User: The target is a MoaD/ThiS family protein: MATQIVMDHSGDMRHHFDPTDAHASAEARRRFETLIAAGFTAAVRMRPGDVRRLTAFDPHADETVFFPRLVGG
The starting binder is a nanobody, numbered sequentially rather than by an antibody scheme: QVQLVESGGGLVQAGGSLRLSCAASGSVSSILITGWYRQAPGKERELVAAIEFIFGSIYYADSVKGRFTISRDNAKNTVYLQMNSLKPEDTAVYYCAAMTTTTFRLYWGQGTQVTVSS

Here is the predicted structure of the unmutated complex.
Amino acid sequence: MATQIVMDHSGDMRHHFDPTDAHASAEARRRFETLIAAGFTAAVRMRPGDVRRLTAFDPHADETVFFPRLVGG
Amino acid sequence: QVQLVESGGGLVQAGGSLRLSCAASGSVSSILITGWYRQAPGKERELVAAIEFIFGSIYYADSVKGRFTISRDNAKNTVYLQMNSLKPEDTAVYYCAAMTTTTFRLYWGQGTQVTVSS
């Protein structure tokens, strides 16, 4: 099982899916693309304390987190 | 494990200012992003502002842009929300929330009441 975690207006919304199921993966890809188009930032954990930005859907990522539209500070 | 304690809420007249503080303790080095949520009676919770610790990026809800400023003091493990030009519509309980890199879960503070009188 894989998970997409969206930090949205209500908190951390979690979407679990089976990455080996073609329909579920297509839905997860669409969610990724929709969130990126809305300006969300996606990231994956490489190690504890080591998080990398993700610019394209990775069907093999265990956990992908999305932050709302972030602007440099 | 991260513990968050909010402070700085209160009663203020419209047009006034408040500064909220969110002091973090515990596994503070694991915090990825800290945000301020608010919830008014009978309304859904909303994310007001957030500051992300690794990439240095900031989010503001449209309803507060130009009036609210989020900032971080790393030495004190504290995130602030400076709220200017307050309106009665800003009346809510404000919650600090922090997400950790270990589980991508939000940890929540107890909330602090902000009341803006007309």
What does the site look like?

Model: The target's strands present nonpolar Ile5, Met7, Val51, Val65 and Phe67 among charged Asp12, Arg14, Arg45 and Glu63. Loops around Gly11, Gly49 and Leu70 complete the site. All structures and binding effects here are model predictions, so experiments might disagree.

User: What does L32Y do in the nanobody's CDR1?

Model: Predicted affinity is lower. Tyr32 keeps leucine's contacts with target Val51 and Phe67 and adds Ala43, but binder Glu52 loses target Leu70. A hydroxyl may suit this nonpolar patch poorly.

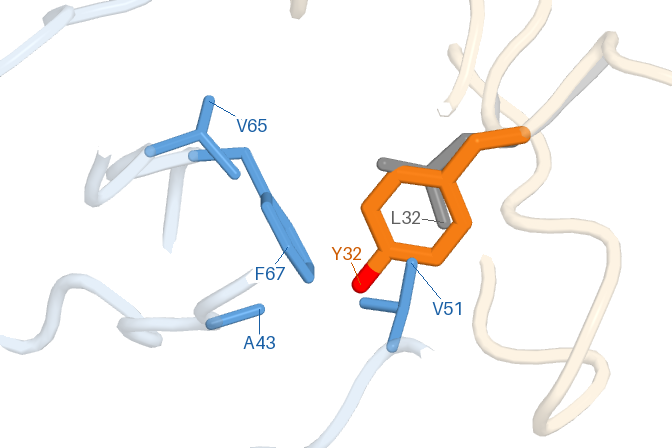
L32Y by target Ala43, Val51 and Phe67, with the old side chain gray, the new orange and the target blue. Here and below, any dashes link polar atoms that lie close in one sampled model; the text follows the consensus of the predictions, so the two can differ.

User: And L32I/A50G/F55Y/Y59K, across CDR1 and CDR2?

Model: The modelled interface deteriorates sharply, with no reliable placement of the nanobody. Replacing Tyr59 removes a ring that lay against target Pro68, but no individual edit can be blamed.

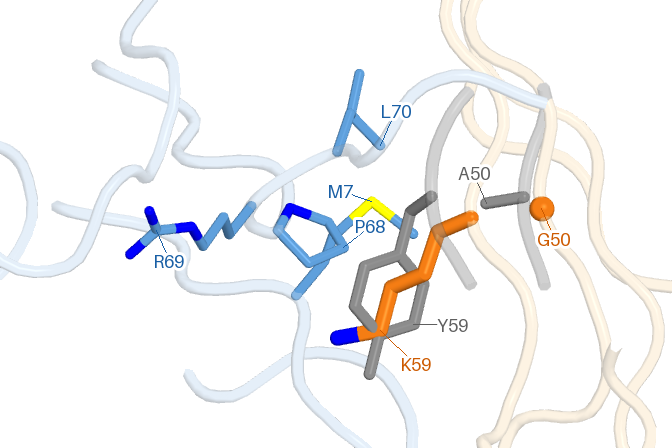
Y59K and A50G near target Met7 and Pro68.

User: What about M99R in CDR3?

Model: The predicted effect is negative. Arg99 retains methionine's contact with target Val65, reaches Met7 and forms a salt bridge with Asp12, but sits near the target's like-charged Arg14. The binder framework also loses hydrogen bonds to target Asp8 and Ser10, which may help outweigh the gain.

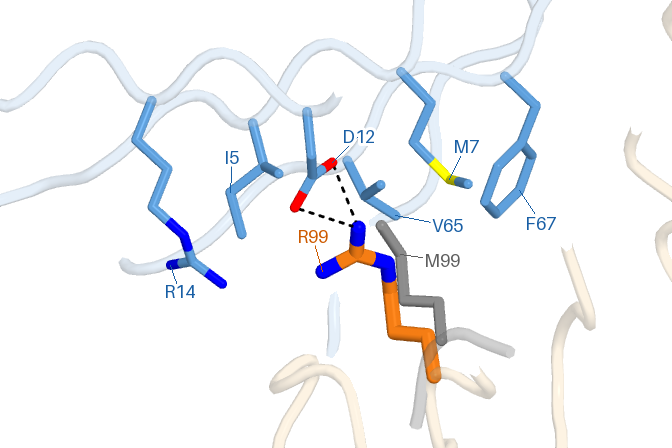
M99R among target Met7, Asp12, Arg14 and Val65.

User: How does R105G, also in CDR3, fare?

Model: It is a poorer predicted binder. Glycine removes a positive charge near target Arg14 but makes little contact itself, and binder Thr101 loses its hydrogen bond to target Gly49. Perhaps the loop becomes too flexible.

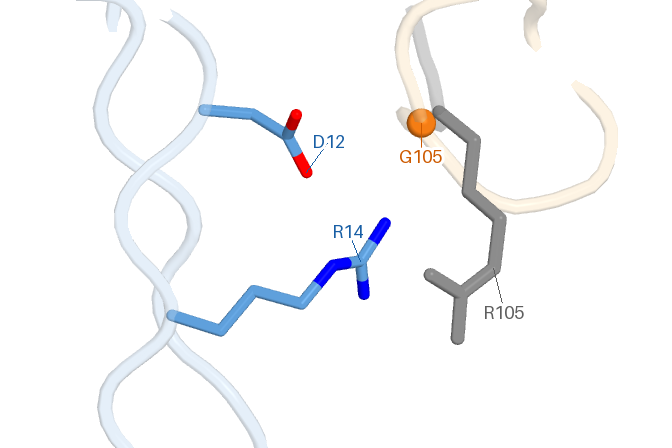
R105G beside target Asp12 and Arg14.

User: What comes of L32I/Y59P/M99Q/R105S?

Model: The modelled interaction gets much weaker, and no dependable complex emerges. Tyr59 and Met99 previously rested on target Pro68 and Val65. Proline might distort CDR2 and glutamine might dislike nonpolar surroundings, but these effects cannot be separated.

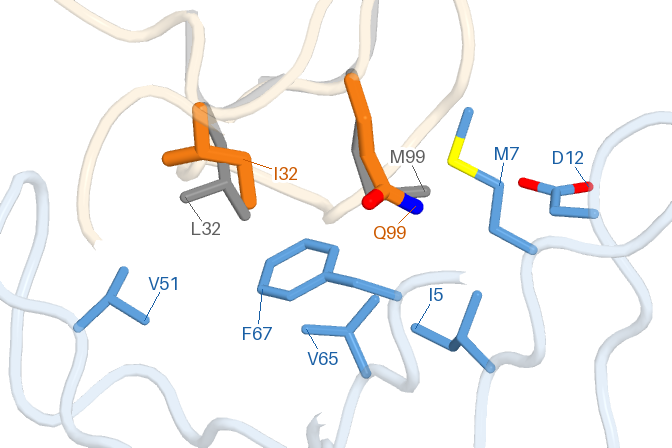
M99Q and L32I near target Val51, Val65 and Phe67.

User: And L32I alone?

Model: Predicted affinity is much higher, making this the running best. Residue 32 keeps target Phe67 and trades Val51 for Gly49, while binder Phe55 takes up Val51 and Thr101 settles against target Arg45. Isoleucine branches closer to the backbone, which may seat the neighbouring loops better.

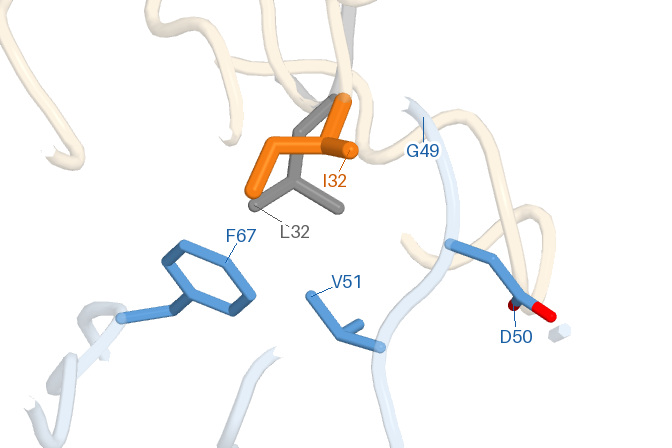
L32I with target Gly49, Val51 and Phe67.

User: From there, what does I32L/E52D/T101S/T102D do?

Model: The modelled interface deteriorates badly. The restored Leu32 only grazes the target, shorter Asp52 loses target Phe67, and Ser101 loses target Gly49. Asp102 preserves the backbone hydrogen bond to target Arg45. Undoing the favorable isoleucine probably contributes.

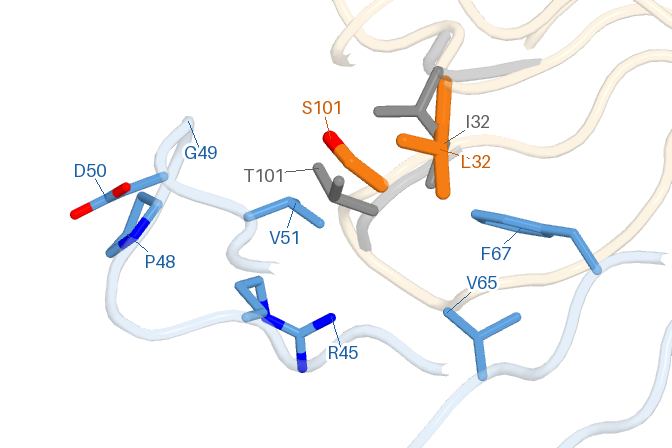
T101S and I32L near target Arg45, Gly49 and Phe67.

User: What about just T101S, in CDR3?

Model: The modelled interaction gets weaker. Serine retains the backbone hydrogen bond to target Arg45, but loses threonine's packing on Arg45 and Gly49 and its hydrogen bond to Gly49. The methyl group seems to help position the loop in this design.

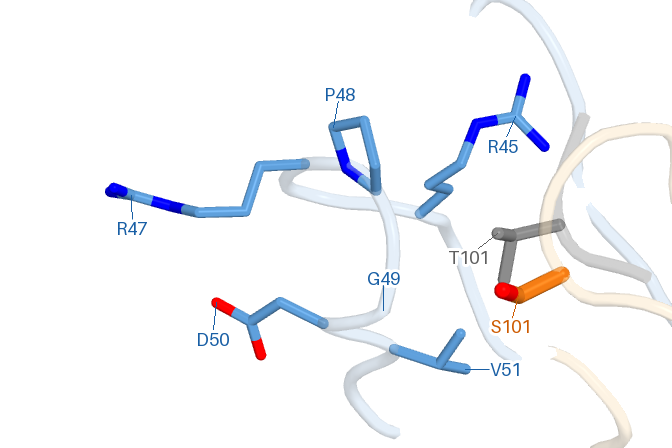
T101S beside target Arg45 and Gly49.

User: How about I58T/L106M, in CDR2 and CDR3?

Model: This mutant is a better predicted binder and becomes the running best. Thr58 keeps the backbone pairing with target Val71. Met106 holds leucine's contacts with target Gly11 and Asp12, and its longer, flexible chain also reaches Met7. Binder Ser57 gains a hydrogen bond to target Arg53. This comparison alone cannot divide the credit.

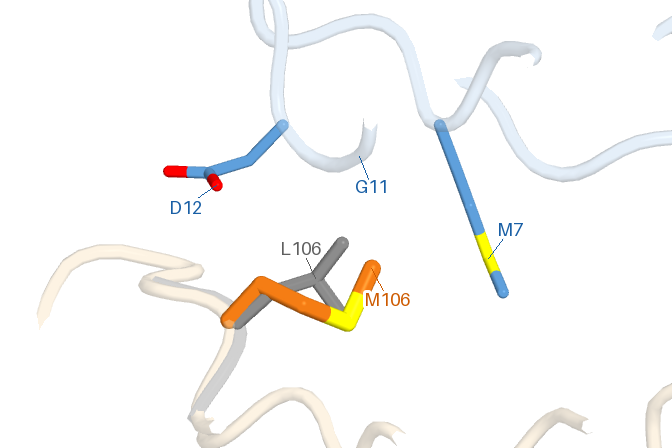
L106M against target Met7, Gly11 and Asp12.

User: What if T58I reverses one of those edits?

Model: Predicted affinity is lower, so Thr58 contributes and stays. Both residues pair with target Val71 through the backbone, and the contacts do not explain the preference.

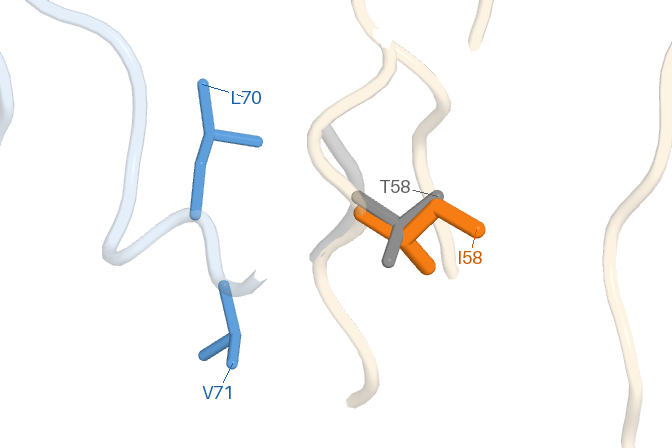
T58I next to target Leu70 and Val71.

User: What does I33K/S57Y do, in CDR1 and CDR2?

Model: The predicted effect is strongly negative, leaving the binding position uncertain. Ile33 lay against target Met7 and Phe67, an unpromising place for a charge. Ser57 hydrogen-bonded to target Arg53 and Gly72, where tyrosine may be too bulky. Either could be responsible.

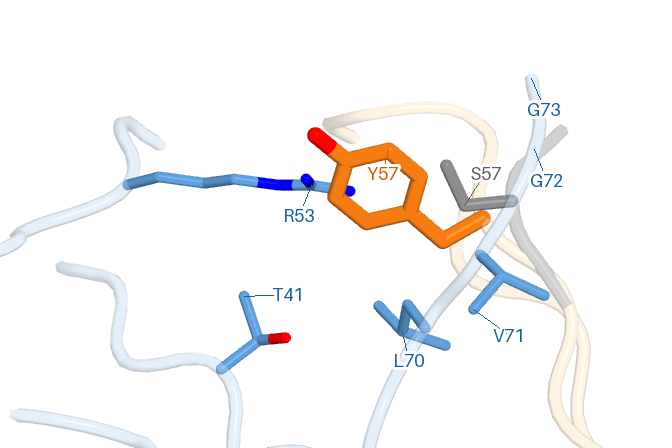
S57Y, overlaid on the earlier pose, near target Arg53, Leu70 and Gly72.

User: And E52L/T101S?

Model: The modelled interaction gets far weaker. In CDR2, residue 52 shifts from target Leu70 to Phe67. Ser101 again loses its packing and its hydrogen bond to target Gly49, and binder Ser57 releases target Arg53. That echoes T101S alone, though Leu52 may share the cost.

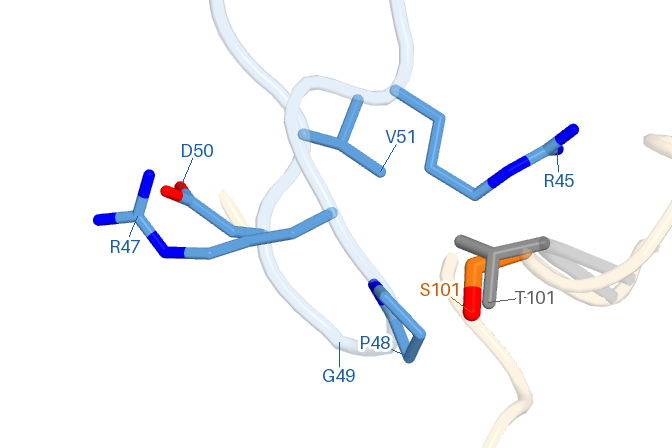
T101S by target Arg45, Pro48 and Gly49.

User: How does S29I/F55V/T103V/F104M turn out?

Model: It is a much poorer predicted binder. Met104 keeps most of phenylalanine's contacts but loses target Val51, and Val103 lacks the former backbone hydrogen bond to target Arg14. Residues 29 and 55 make little contact before or after, so the CDR3 edits are the likelier cause.

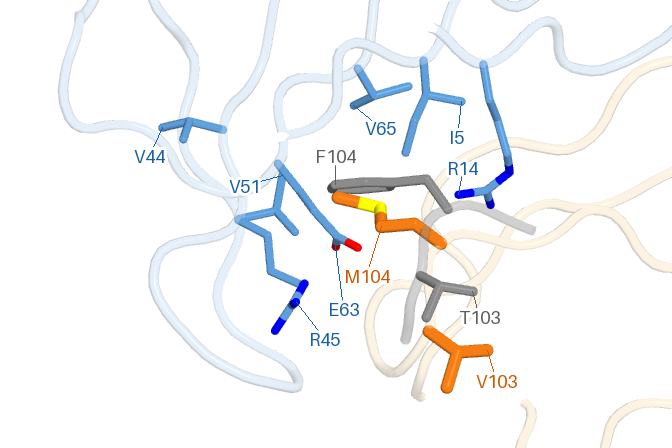
F104M and T103V near target Ile5, Arg14, Val51 and Val65.

User: What about I32F?

Model: Predicted affinity is essentially unchanged, and Ile32 stays. The ring keeps target Val51 and Phe67 and adds Gly49 and Val65, while binder Ser57 loses its bond to target Arg53. An aromatic ring evidently fits, suggesting that tyrosine's earlier difficulty was its hydroxyl, although the surrounding design differs.

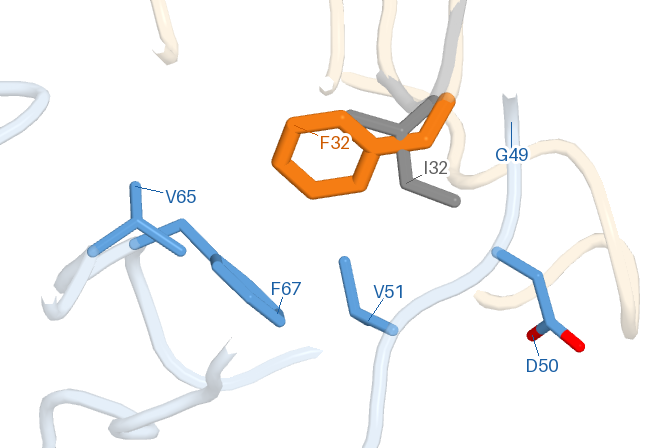
I32F among target Gly49, Val51, Val65 and Phe67.

User: What happens with S29Y/S30G/I31F/R105S?

Model: The modelled interface deteriorates greatly. Tyr29 leans on target Pro48 and Gly49, which serine only brushed, but Gly30 and Phe31 find no stable contact and Ser105 hardly engages. Binder Thr101 loses its Gly49 bond and its packing on target Arg45. Reshaping CDR1 or removing Arg105 may unsettle CDR3.

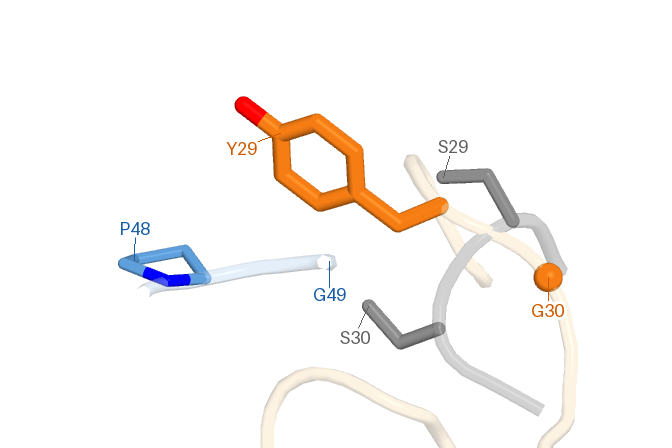
S29Y and S30G near target Pro48 and Gly49, with the old binder overlaid on the new pose.

User: And E52L/F55L/T101S/T103R?

Model: The modelled interaction gets stronger, and these edits join the running best. Arg103 keeps the backbone hydrogen bond to target Arg14 and, despite their like charges, reaches Glu63 for a salt bridge. Leu52 now spans target Phe67 and Leu70, Ser101 retains the Gly49 bond, and Leu55 stays peripheral. Since E52L/T101S alone lowered predicted affinity, F55L, T103R or both make the difference. The salt bridge is a plausible explanation, though untested in isolation.

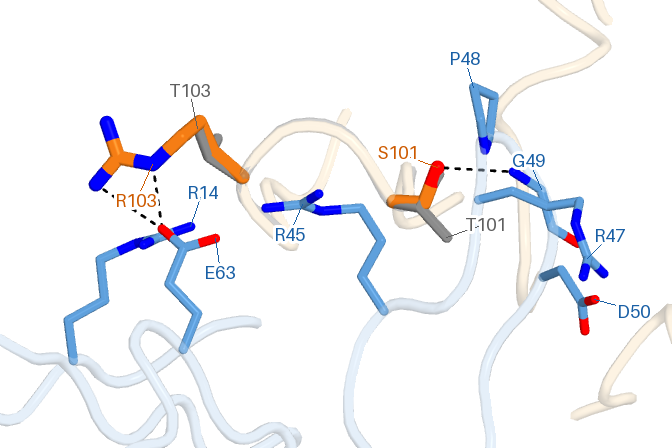
T101S and T103R with target Arg14, Arg45, Gly49 and Glu63.

User: What does A50R/F104T do?

Model: Predicted affinity is far lower, and the nanobody has no convincing pose. Threonine is probably too small to replace Phe104 against target Ile5, Val44, Val51 and Val65. Arg50 also adds bulk and charge where alanine just grazed target Met7, so the blame is uncertain.

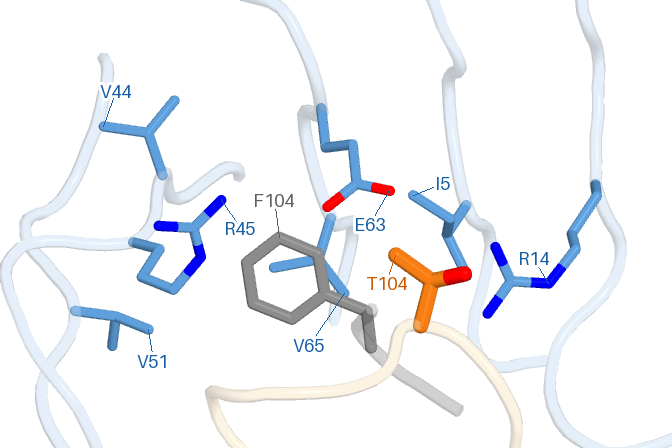
F104T, overlaid on the earlier pose, among target Ile5, Val44, Val51 and Val65.

User: Which design comes out best overall?

Model: The one carrying L32I/E52L/F55L/I58T/T101S/T103R/L106M. It is a far better predicted binder than the start, with a confidently modelled interface.
Its sequence is: QVQLVESGGGLVQAGGSLRLSCAASGSVSSIIITGWYRQAPGKERELVAAILFILGSTYYADSVKGRFTISRDNAKNTVYLQMNSLKPEDTAVYYCAAMTSTRFRMYWGQGTQVTVSS

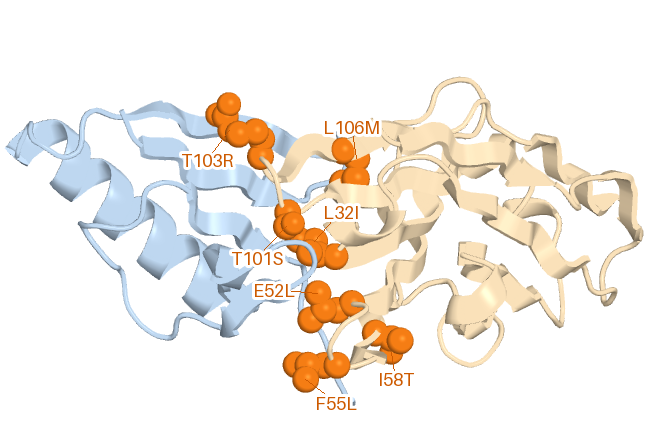
The final complex, with the target pale blue, the binder pale orange and the changed side chains as orange spheres.

User: So what does this target want from a binder?

Model: The predictions favor nonpolar cover for its strands: isoleucine or phenylalanine at binder position 32 against target Val51 and Phe67, Ile33 against Met7 and Phe67, and Met99 against Val65. Phe104 has the broadest reach, while Tyr59 covers target Pro68 and Met106 reaches Met7. Support for Ile33, Tyr59, Phe104 and Met106 rests on contacts and combined edits.

Backbone hydrogen bonds secure the edges: binder Thr58 to target Val71, residue 101 to Arg45, and residues 103 and 104 to Arg14. Binder Arg103 offers a positive partner for target Glu63.

The models disfavor tyrosine at binder position 32, arginine at 99 and glycine at 105, and, less certainly, charge at 33 or 50 and a smaller side chain at 104. They prefer threonine at 101 unless accompanying edits let serine keep the hydrogen bond to target Gly49.